The target is a DUF1905 domain-containing protein from Bacteroidota. Its site spans strands, helices and a glycine-rich loop, with hydrophobic patches set among lysines and arginines.

Target sequence: MPVKYTIQHFGPGGMHFISLDAATAKKLSAKGNKRVLCRINDTIEIHAALMKTKEGMPYVMIGSKYLKKLKLKKGNVVKAEIKIDTSELQFNIPEEFAAVMDTDPKAKEIFNGLTDGNKRGLIALVNMVKSTDKKIERALKIAERIKYGITSPQKILKKEQL

The starting design is a 76-residue minibinder: DDYDYDFDDEEIAIKVLDFLKELSENPDEVAKEIAKELGKEKAFKVFDKILDILMELQLDDLAEKLMGFIEELENQ

Co-folded model of the target and the binder:
């Protein structure tokens, strides 16, 4: 059930956000849940964190790339449906990374055995690039190097002799 | 708006990861040093860019910690 939210902006140096009422935030935080799916204007779905200010106001930050994509700014009203994120990692997994893992069973097995934090760190390296070609290239490099025992996101891109 | 950082460049990506690791280990200390070196007004602009990167990378726990520091700094 979509609800209307106004895009707001924290003071100097803050991010754009939508604030939630207390009842909605209580439902979304049930059993300690911290991750939500936010479907905006029935067009995109964003994995986001349920956050709270020091004073206790619950909110969801909206990153600048989504605002640009949707052509939104402070003061705009959107319809959003916000639900508990029930996906396995509660994290955006780029199609390019998933495809590379599906074609490399040994890399996939090693990856699936990593901690969730390590998995997110490796996926973040793919998410940080813009183009599909570069996402594939980086995913292929990650898949290759984890098979050689290099699983640290901080080390996996470094130019070292193999 | 990728003019500040080219994440396609692996060398830049490595430097960003090293910074994010340092920030994750000592978030208040790193944020305080940035504020001390740049002054409050410029530091807020830098924090905004860091937050945008953290949100794009979905590093939400770190983004929440940095937001907490920003809120404290605003109240000083």
């Amino acid at each position: 059930m979509p609800v209307k939210y106004t895009i707001q902006h924290f003071g100097p140096g803050g991010m754009h956000f939508i604030s939630l009422d207390a009842a909605t935030a209580k439902k979304l935080s049930a059993k300690g849940n911290k991750r939500v799916l936010c479907r905006i204007n029935d067009t995109i779905e964003i994995h986001a964190a349920l956050m709270k200010t020091k004073e206790g106001m619950p909110y969801v930050m909206i990153g600048s790339k989504y605002l640009k994509k949707l052509k939104l700014k402070k003061g705009n009203v959107v319809k959003a449906e916000i639900k508990i994120d029930t996906s396995e990692l509660q994290f955006n997994i780029p199609e390019e990374f998933a495809a590379v893992m599906d074609t490399d069973p040994k890399a996939k097995e090693i990856f699936n055995g990593l901690t969730d934090g390590n998995k997110r760190g490796l996926i973040a390296l793919v998410n940080m690039v813009k183009s599909t070609d570069k996402k594939i290239e980086r995913a292929l490099k990650i898949a290759e190097r984890i098979k050689y025992g290099i699983t640290s996101p901080q080390k996996i891109l470094k130019k070292e002799q193999l | 708006d990728d003019y500040d950082y080219d994440f396609d460049d692996e060398e830049i990506a490595i430097k960003v990861l090293d910074f994010l690791k340092e920030l994750s280990e000592n978030p208040d200390e790193v944020a305080k040093e940035i504020a001390k070196e740049l002054g409050k007004e410029k530091a807020f602009k830098v924090f905004d860019k860091i937050l945008d990167i953290l949100m794009e990378l979905q590093l939400d726990d770190l983004a929440e910690k940095l937001m907490g520091f920003i809120e404290e700094l605003e109240n000083q």

Every structure and binding outcome here is a computer prediction, not a measurement. Each step makes substitutions in the running best, initially this starting binder.

Would passing over leucine in place of Met67 mean missing a better binder? No, it is predicted to bind about the same, so methionine stays. In the binder's fourth helix, methionine rests against the target's Phe10 and Met61, while the shorter leucine reaches only Met61.

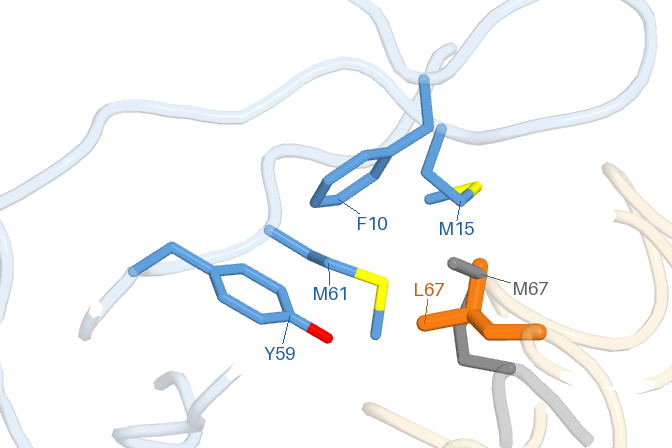
Leucine (orange) in place of Met67 (gray), with target Phe10, Met15, Tyr59 and Met61 in blue. Each close-up shows one of several predicted models, with close polar atoms joined by dashes; the text goes by what most predictions agree on, which may be fewer bonds.

Do lysine in place of Asp48 and methionine in place of Glu64 favour binding or disfavour it? They are predicted to disfavour it. Asp48, in the third helix, lay against target Gly13, and Glu64, in the fourth, grazed target Met51 and Lys52. Losing two acids may suit this lysine-rich site poorly, but the variant cannot be placed reliably enough to tell.

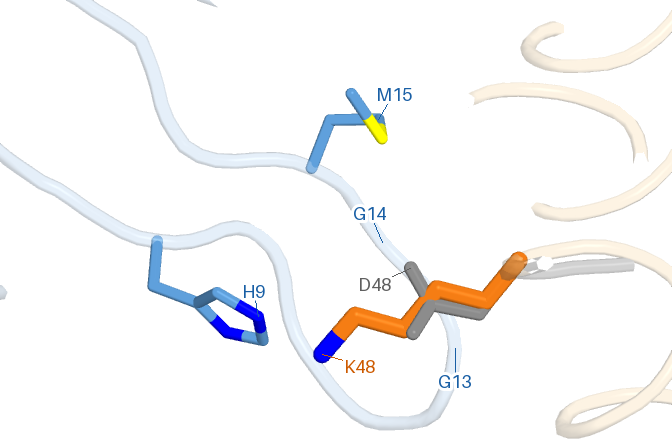
Lysine in place of Asp48, overlaid on the earlier pose, near target Gly13, Gly14 and Met15.

Does aspartate in place of Met55 make the binder stickier? Yes, it is modelled as stickier and becomes the running best. This third-helix position still touches target Met15 and Met61. The benefit may lie nearby: binder Glu64 gains a hydrogen bond to the backbone of target Lys52, and binder Met67 now reaches target Met15 and Tyr59.

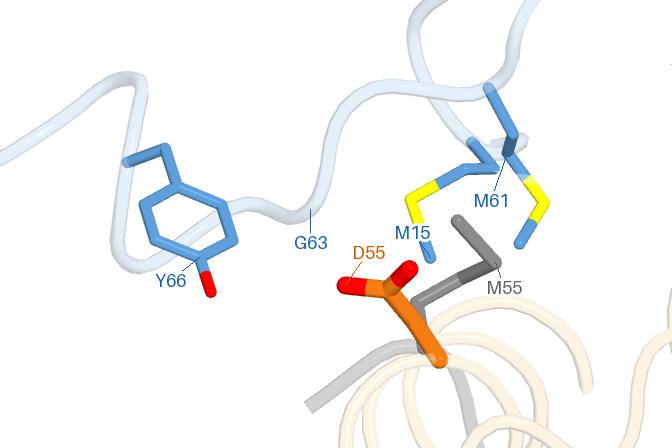
Aspartate in place of Met55, with target Met15, Met61, Gly63 and Tyr66.

Would ordering lysine in place of Asp55, phenylalanine in place of Leu57 and glutamine in place of Glu64 give me a better binder? No, the prediction is an equivalent one, so none is kept. Lysine hydrogen-bonds to the backbone of target Met61. Phenylalanine, in the third helix, adds target Leu125 to leucine's partners, Ala124 and Met128, while glutamine preserves glutamate's contacts.

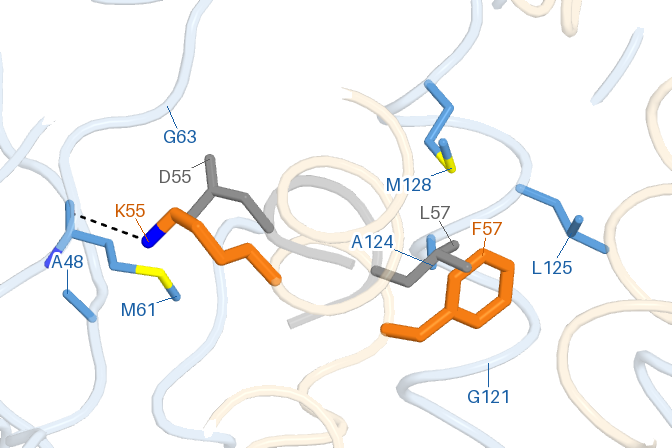
Lysine in place of Asp55 and phenylalanine in place of Leu57, with target Met61, Ala124, Leu125 and Met128.

Would I miss anything by skipping glutamate in place of Lys21, tyrosine in place of Phe44 and arginine in place of Met67? No, predicted binding declines. Position 21 still skims target Gln154, and tyrosine adds target Gly13, but arginine loses target Tyr59 and Met61. A charge may be unwelcome on that hydrophobic patch, though this step cannot single it out.

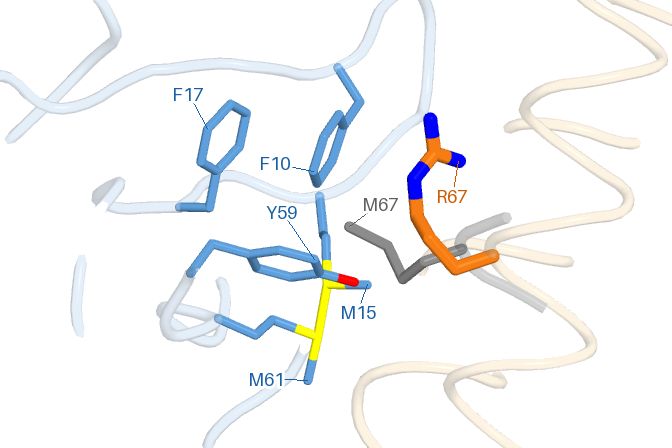
Arginine in place of Met67, with target Phe10, Met15, Tyr59 and Met61.

Do tyrosine in place of Phe7, isoleucine in place of Asp18 and alanine in place of Glu71 help or hinder binding? They hinder it in the model. Phe7, in the binder's opening loop, touched target Met128 and hydrogen-bonded through its backbone to target Arg138; tyrosine finds no lasting partner. That loss may outweigh alanine's new contact with target Phe10. Position 18 still only brushes target Gln154.

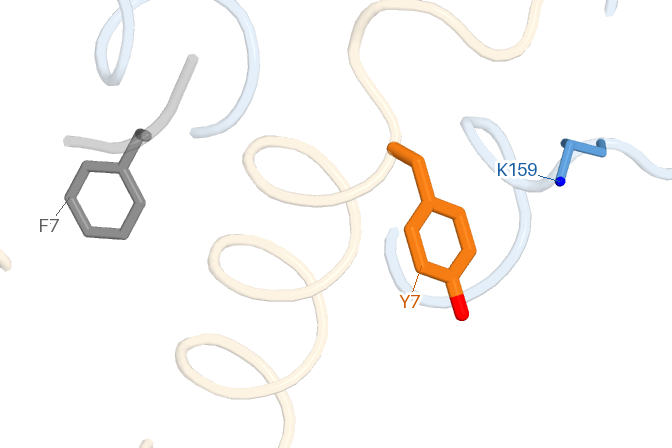
Tyrosine in place of Phe7, with the old binder overlaid on the new pose, near target Lys159.

Do glycine in place of Asp48, phenylalanine in place of Leu57 and glutamine in place of Glu64 make the binder stickier? Yes, the prediction is stickier, and all three join the running best. The larger ring again reaches target Leu125, glutamine keeps the bond to target Lys52, and glycine only skirts target Gly13 and Met15. The ring and glutamine earlier brought no gain alongside binder Lys55, so perhaps glycine helps, or that lysine masked a benefit.

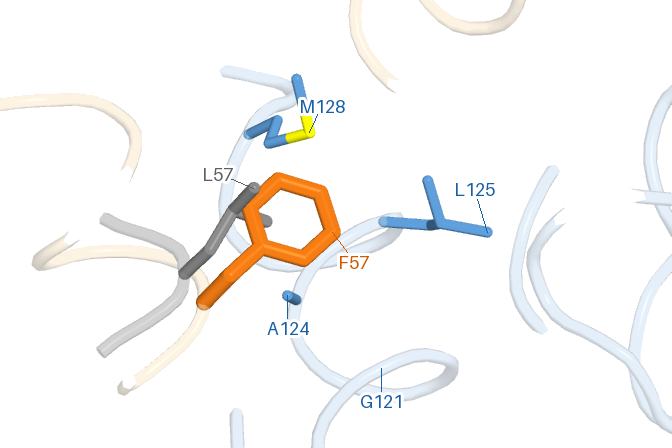
Phenylalanine in place of Leu57, with target Gly121, Ala124, Leu125 and Met128.

Would histidine in place of Gly68 give me a better binder? No, it is computed to be equivalent, and glycine stays. In the fourth helix, glycine's backbone hydrogen-bonds to target Lys54. Histidine instead bonds to the backbone of target Lys52 and leans on target Thr53 and Lys54, apparently an even trade.

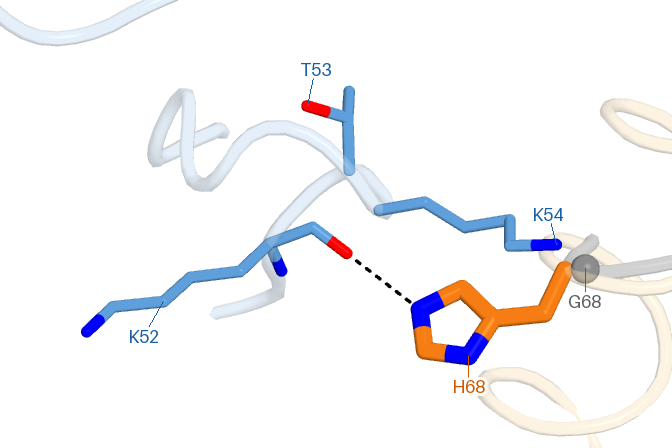
Histidine in place of Gly68, with target Lys52, Thr53 and Lys54.

Would dropping valine in place of Ala13 and glutamate in place of Leu17 cost me a better binder? No, modelled binding falls with this pair. In the first helix, Leu17 sat against target Leu125 and Gln154, while Ala13 lightly touched target Arg138 and Leu157. Neither replacement holds a contact, plausibly because glutamate is a poor partner for a hydrophobic surface.

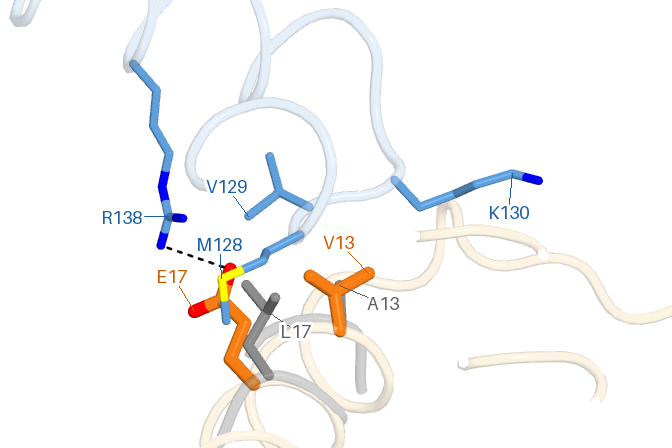
Glutamate in place of Leu17 and valine in place of Ala13, with the old binder overlaid on the new pose, near target Met128 and Arg138.

Do leucine in place of Gly48 and leucine in place of Gln58 favour binding or disfavour it? They are expected to disfavour it. Binder Leu48 settles against target Met15. In the loop after the third helix, Leu58 retains glutamine's target neighbours, Arg35, Phe91 and Arg120, but loses the hydrogen bond to Arg120. A greasy side chain may sit badly beside those arginines.

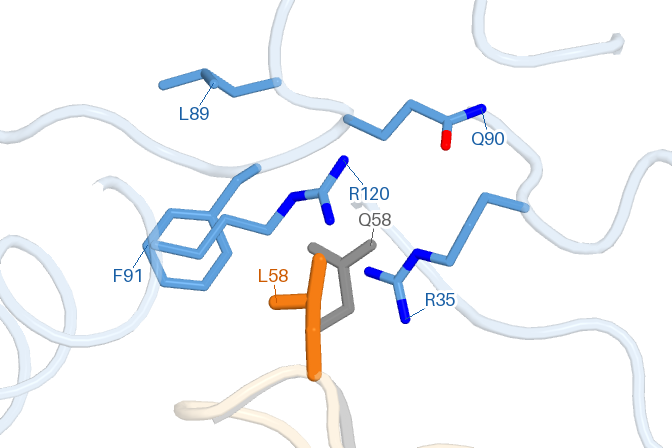
Leucine in place of Gln58, with target Arg35, Phe91 and Arg120.

Is the binder stickier with methionine in place of Asp52, tyrosine in place of Phe57 and asparagine in place of Gly68? No, it is predicted to be far less sticky. Methionine forfeits aspartate's hydrogen bonds to the side chain and backbone of target Ser64. The more polar tyrosine loses target Ala124 and Leu125, and asparagine lets go of target Lys54. Any of these losses could contribute.

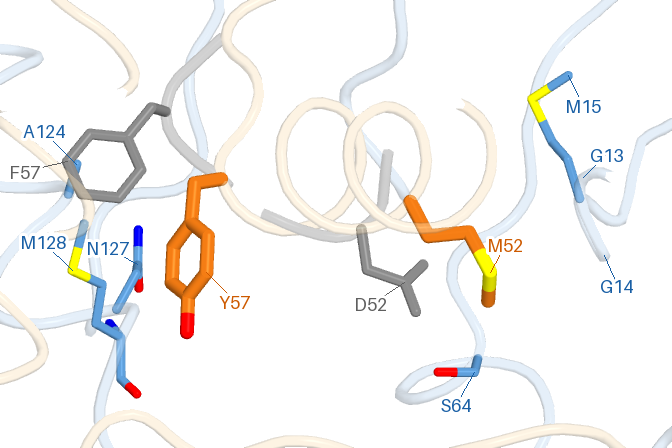
Tyrosine in place of Phe57 and methionine in place of Asp52, with target Met15, Ser64, Ala124 and Met128.

Would ordering serine in place of Asp6 and aspartate in place of Glu74 improve on what I have? No, predicted binding is similar, so neither is kept. Both look peripheral: serine loosens a contact with target Lys130, and either acid at position 74 merely grazes target Gly11.

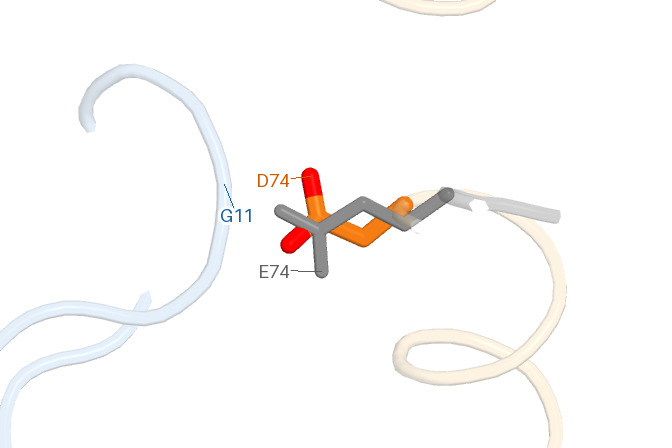
Aspartate in place of Glu74, with target Gly11.

Would leaving out aspartate in place of Tyr5 and phenylalanine in place of Glu41 mean missing a better binder? No, computed binding is about level, and the running best stands. Neither original residue holds the target steadily. Aspartate just reaches target Lys134, while phenylalanine remains without a partner.

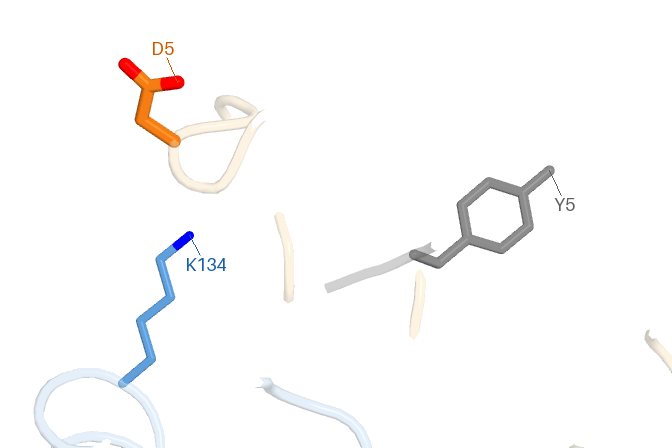
Aspartate in place of Tyr5, with the old binder overlaid on the new pose, near target Lys134.

Do alanine in place of Glu10, methionine in place of Ala13 and leucine in place of Phe57 help or hinder binding? They are predicted to hinder it. Alanine removes a salt bridge to target Lys141, and leucine gives up target Ala124 and Leu125. Methionine's new packing against target Leu125, Met128 and Leu157 apparently cannot compensate.

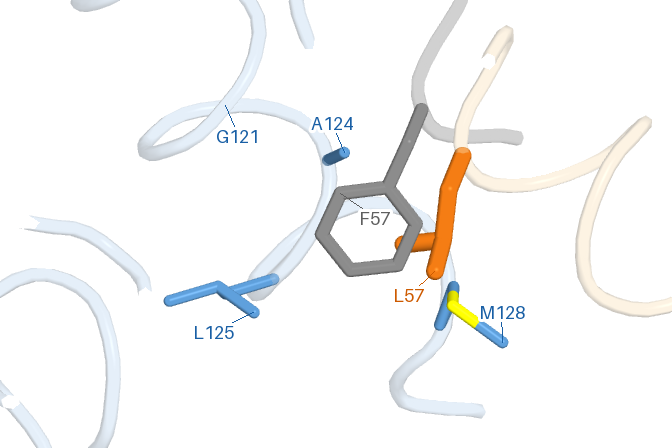
Leucine in place of Phe57, with target Gly121, Ala124, Leu125 and Met128.

Do glycine in place of Gln58 and valine in place of Ile70 make the binder stickier? Yes, far stickier in the model, and both enter the running best. Glycine loses target Arg120 and only brushes target Arg35 and Phe91, while valine, in the fourth helix, just reaches target Phe10. These contacts hardly explain the gain. A more flexible loop might let the helices settle, since binder Leu17, Asp18 and Phe44 gain contacts with target Pro153, Gln154 and Gly11, respectively.

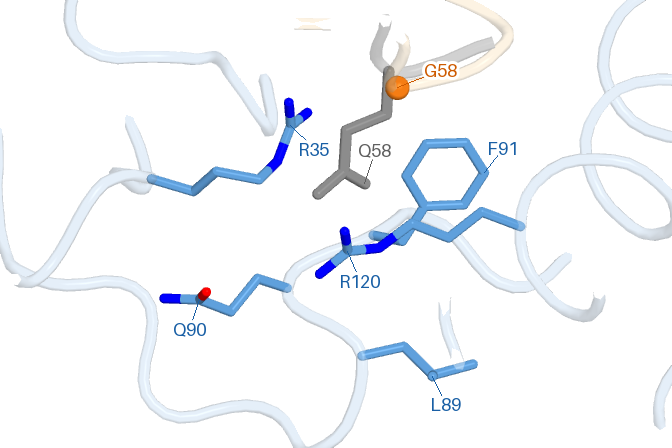
Glycine in place of Gln58, with target Arg35, Phe91 and Arg120.

Would phenylalanine in place of Tyr5 and lysine in place of Asp55 give me a better binder? No, an equivalent one is expected, so neither is adopted. Phenylalanine skims target Lys130, and lysine trades packing on target Met61 for glancing contacts around it. A negative charge at position 55 therefore seems dispensable.

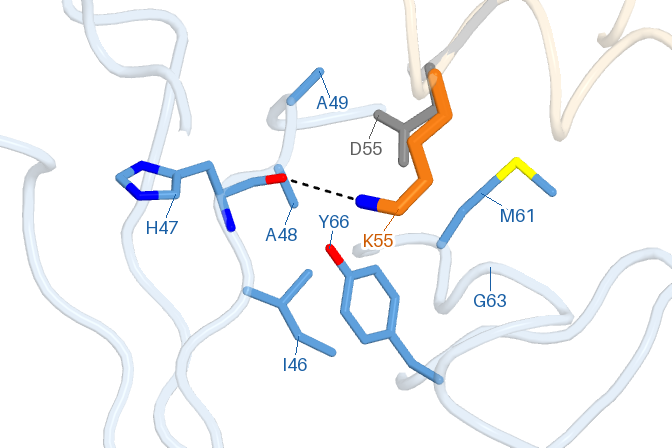
Lysine in place of Asp55, with target Ala48, Met61 and Gly63.

Would I miss a better binder by skipping valine in place of Phe7, glutamine in place of Lys45 and valine in place of Gly58? No, predicted binding declines. Position 7 loses target Leu125, Met128 and Arg138, and position 45 loses target Gly13. Binder Val58 presses against target Arg35, Phe91 and Arg120, but its branched side chain may stiffen the loop.

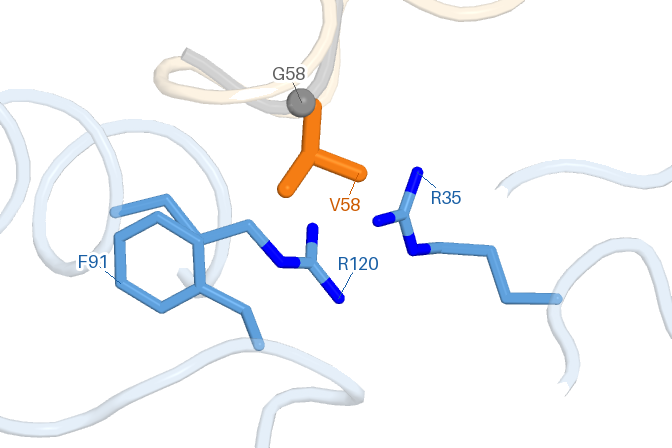
Valine in place of Gly58, with target Arg35, Phe91 and Arg120.

The overall best carries Gly48, Asp55, Phe57, Gly58, Gln64 and Val70. It is predicted to bind far better than the start, with a confidently modelled interface.

Final sequence: DDYDYDFDDEEIAIKVLDFLKELSENPDEVAKEIAKELGKEKAFKVFGKILDILDEFGLDDLAQKLMGFVEELENQ

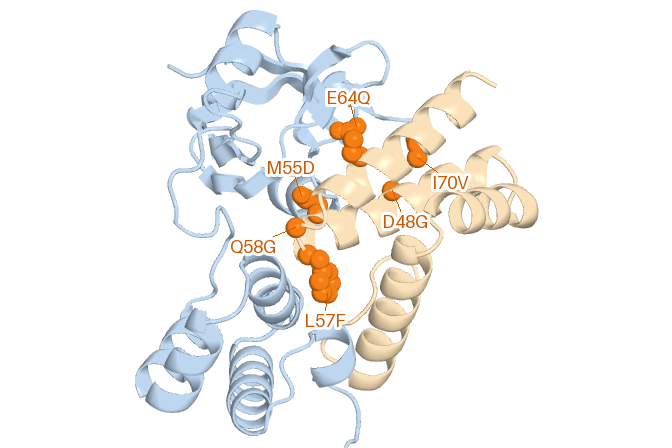
The final complex, with the target pale blue, the binder pale orange and side chains that differ from the start as orange spheres.

So what does this target want? The predictions favour hydrophobic binder residues, Phe7, Leu17 and Phe57, against the target helix bearing Leu125 and Met128, and an uncharged, hydrophobic residue at binder position 67 beside target Phe10. Polar contacts surround these patches: the binder's acidic Glu10, Asp52 and Asp60 meet target Lys141, Ser64 and Arg35, respectively, and glutamine or glutamate at position 64 bonds to the backbone of target Lys52.

The predictions also favour aspartate over methionine at binder position 55, and designs with glycine at 48 and 58. They disfavour designs that put charge at 17 or 67, replace phenylalanine at 7 or 57, even with tyrosine, or remove the acids at 10 or 52. Most of these preferences are inferred from substitutions made together, so they are firmer for the combinations than for any single residue.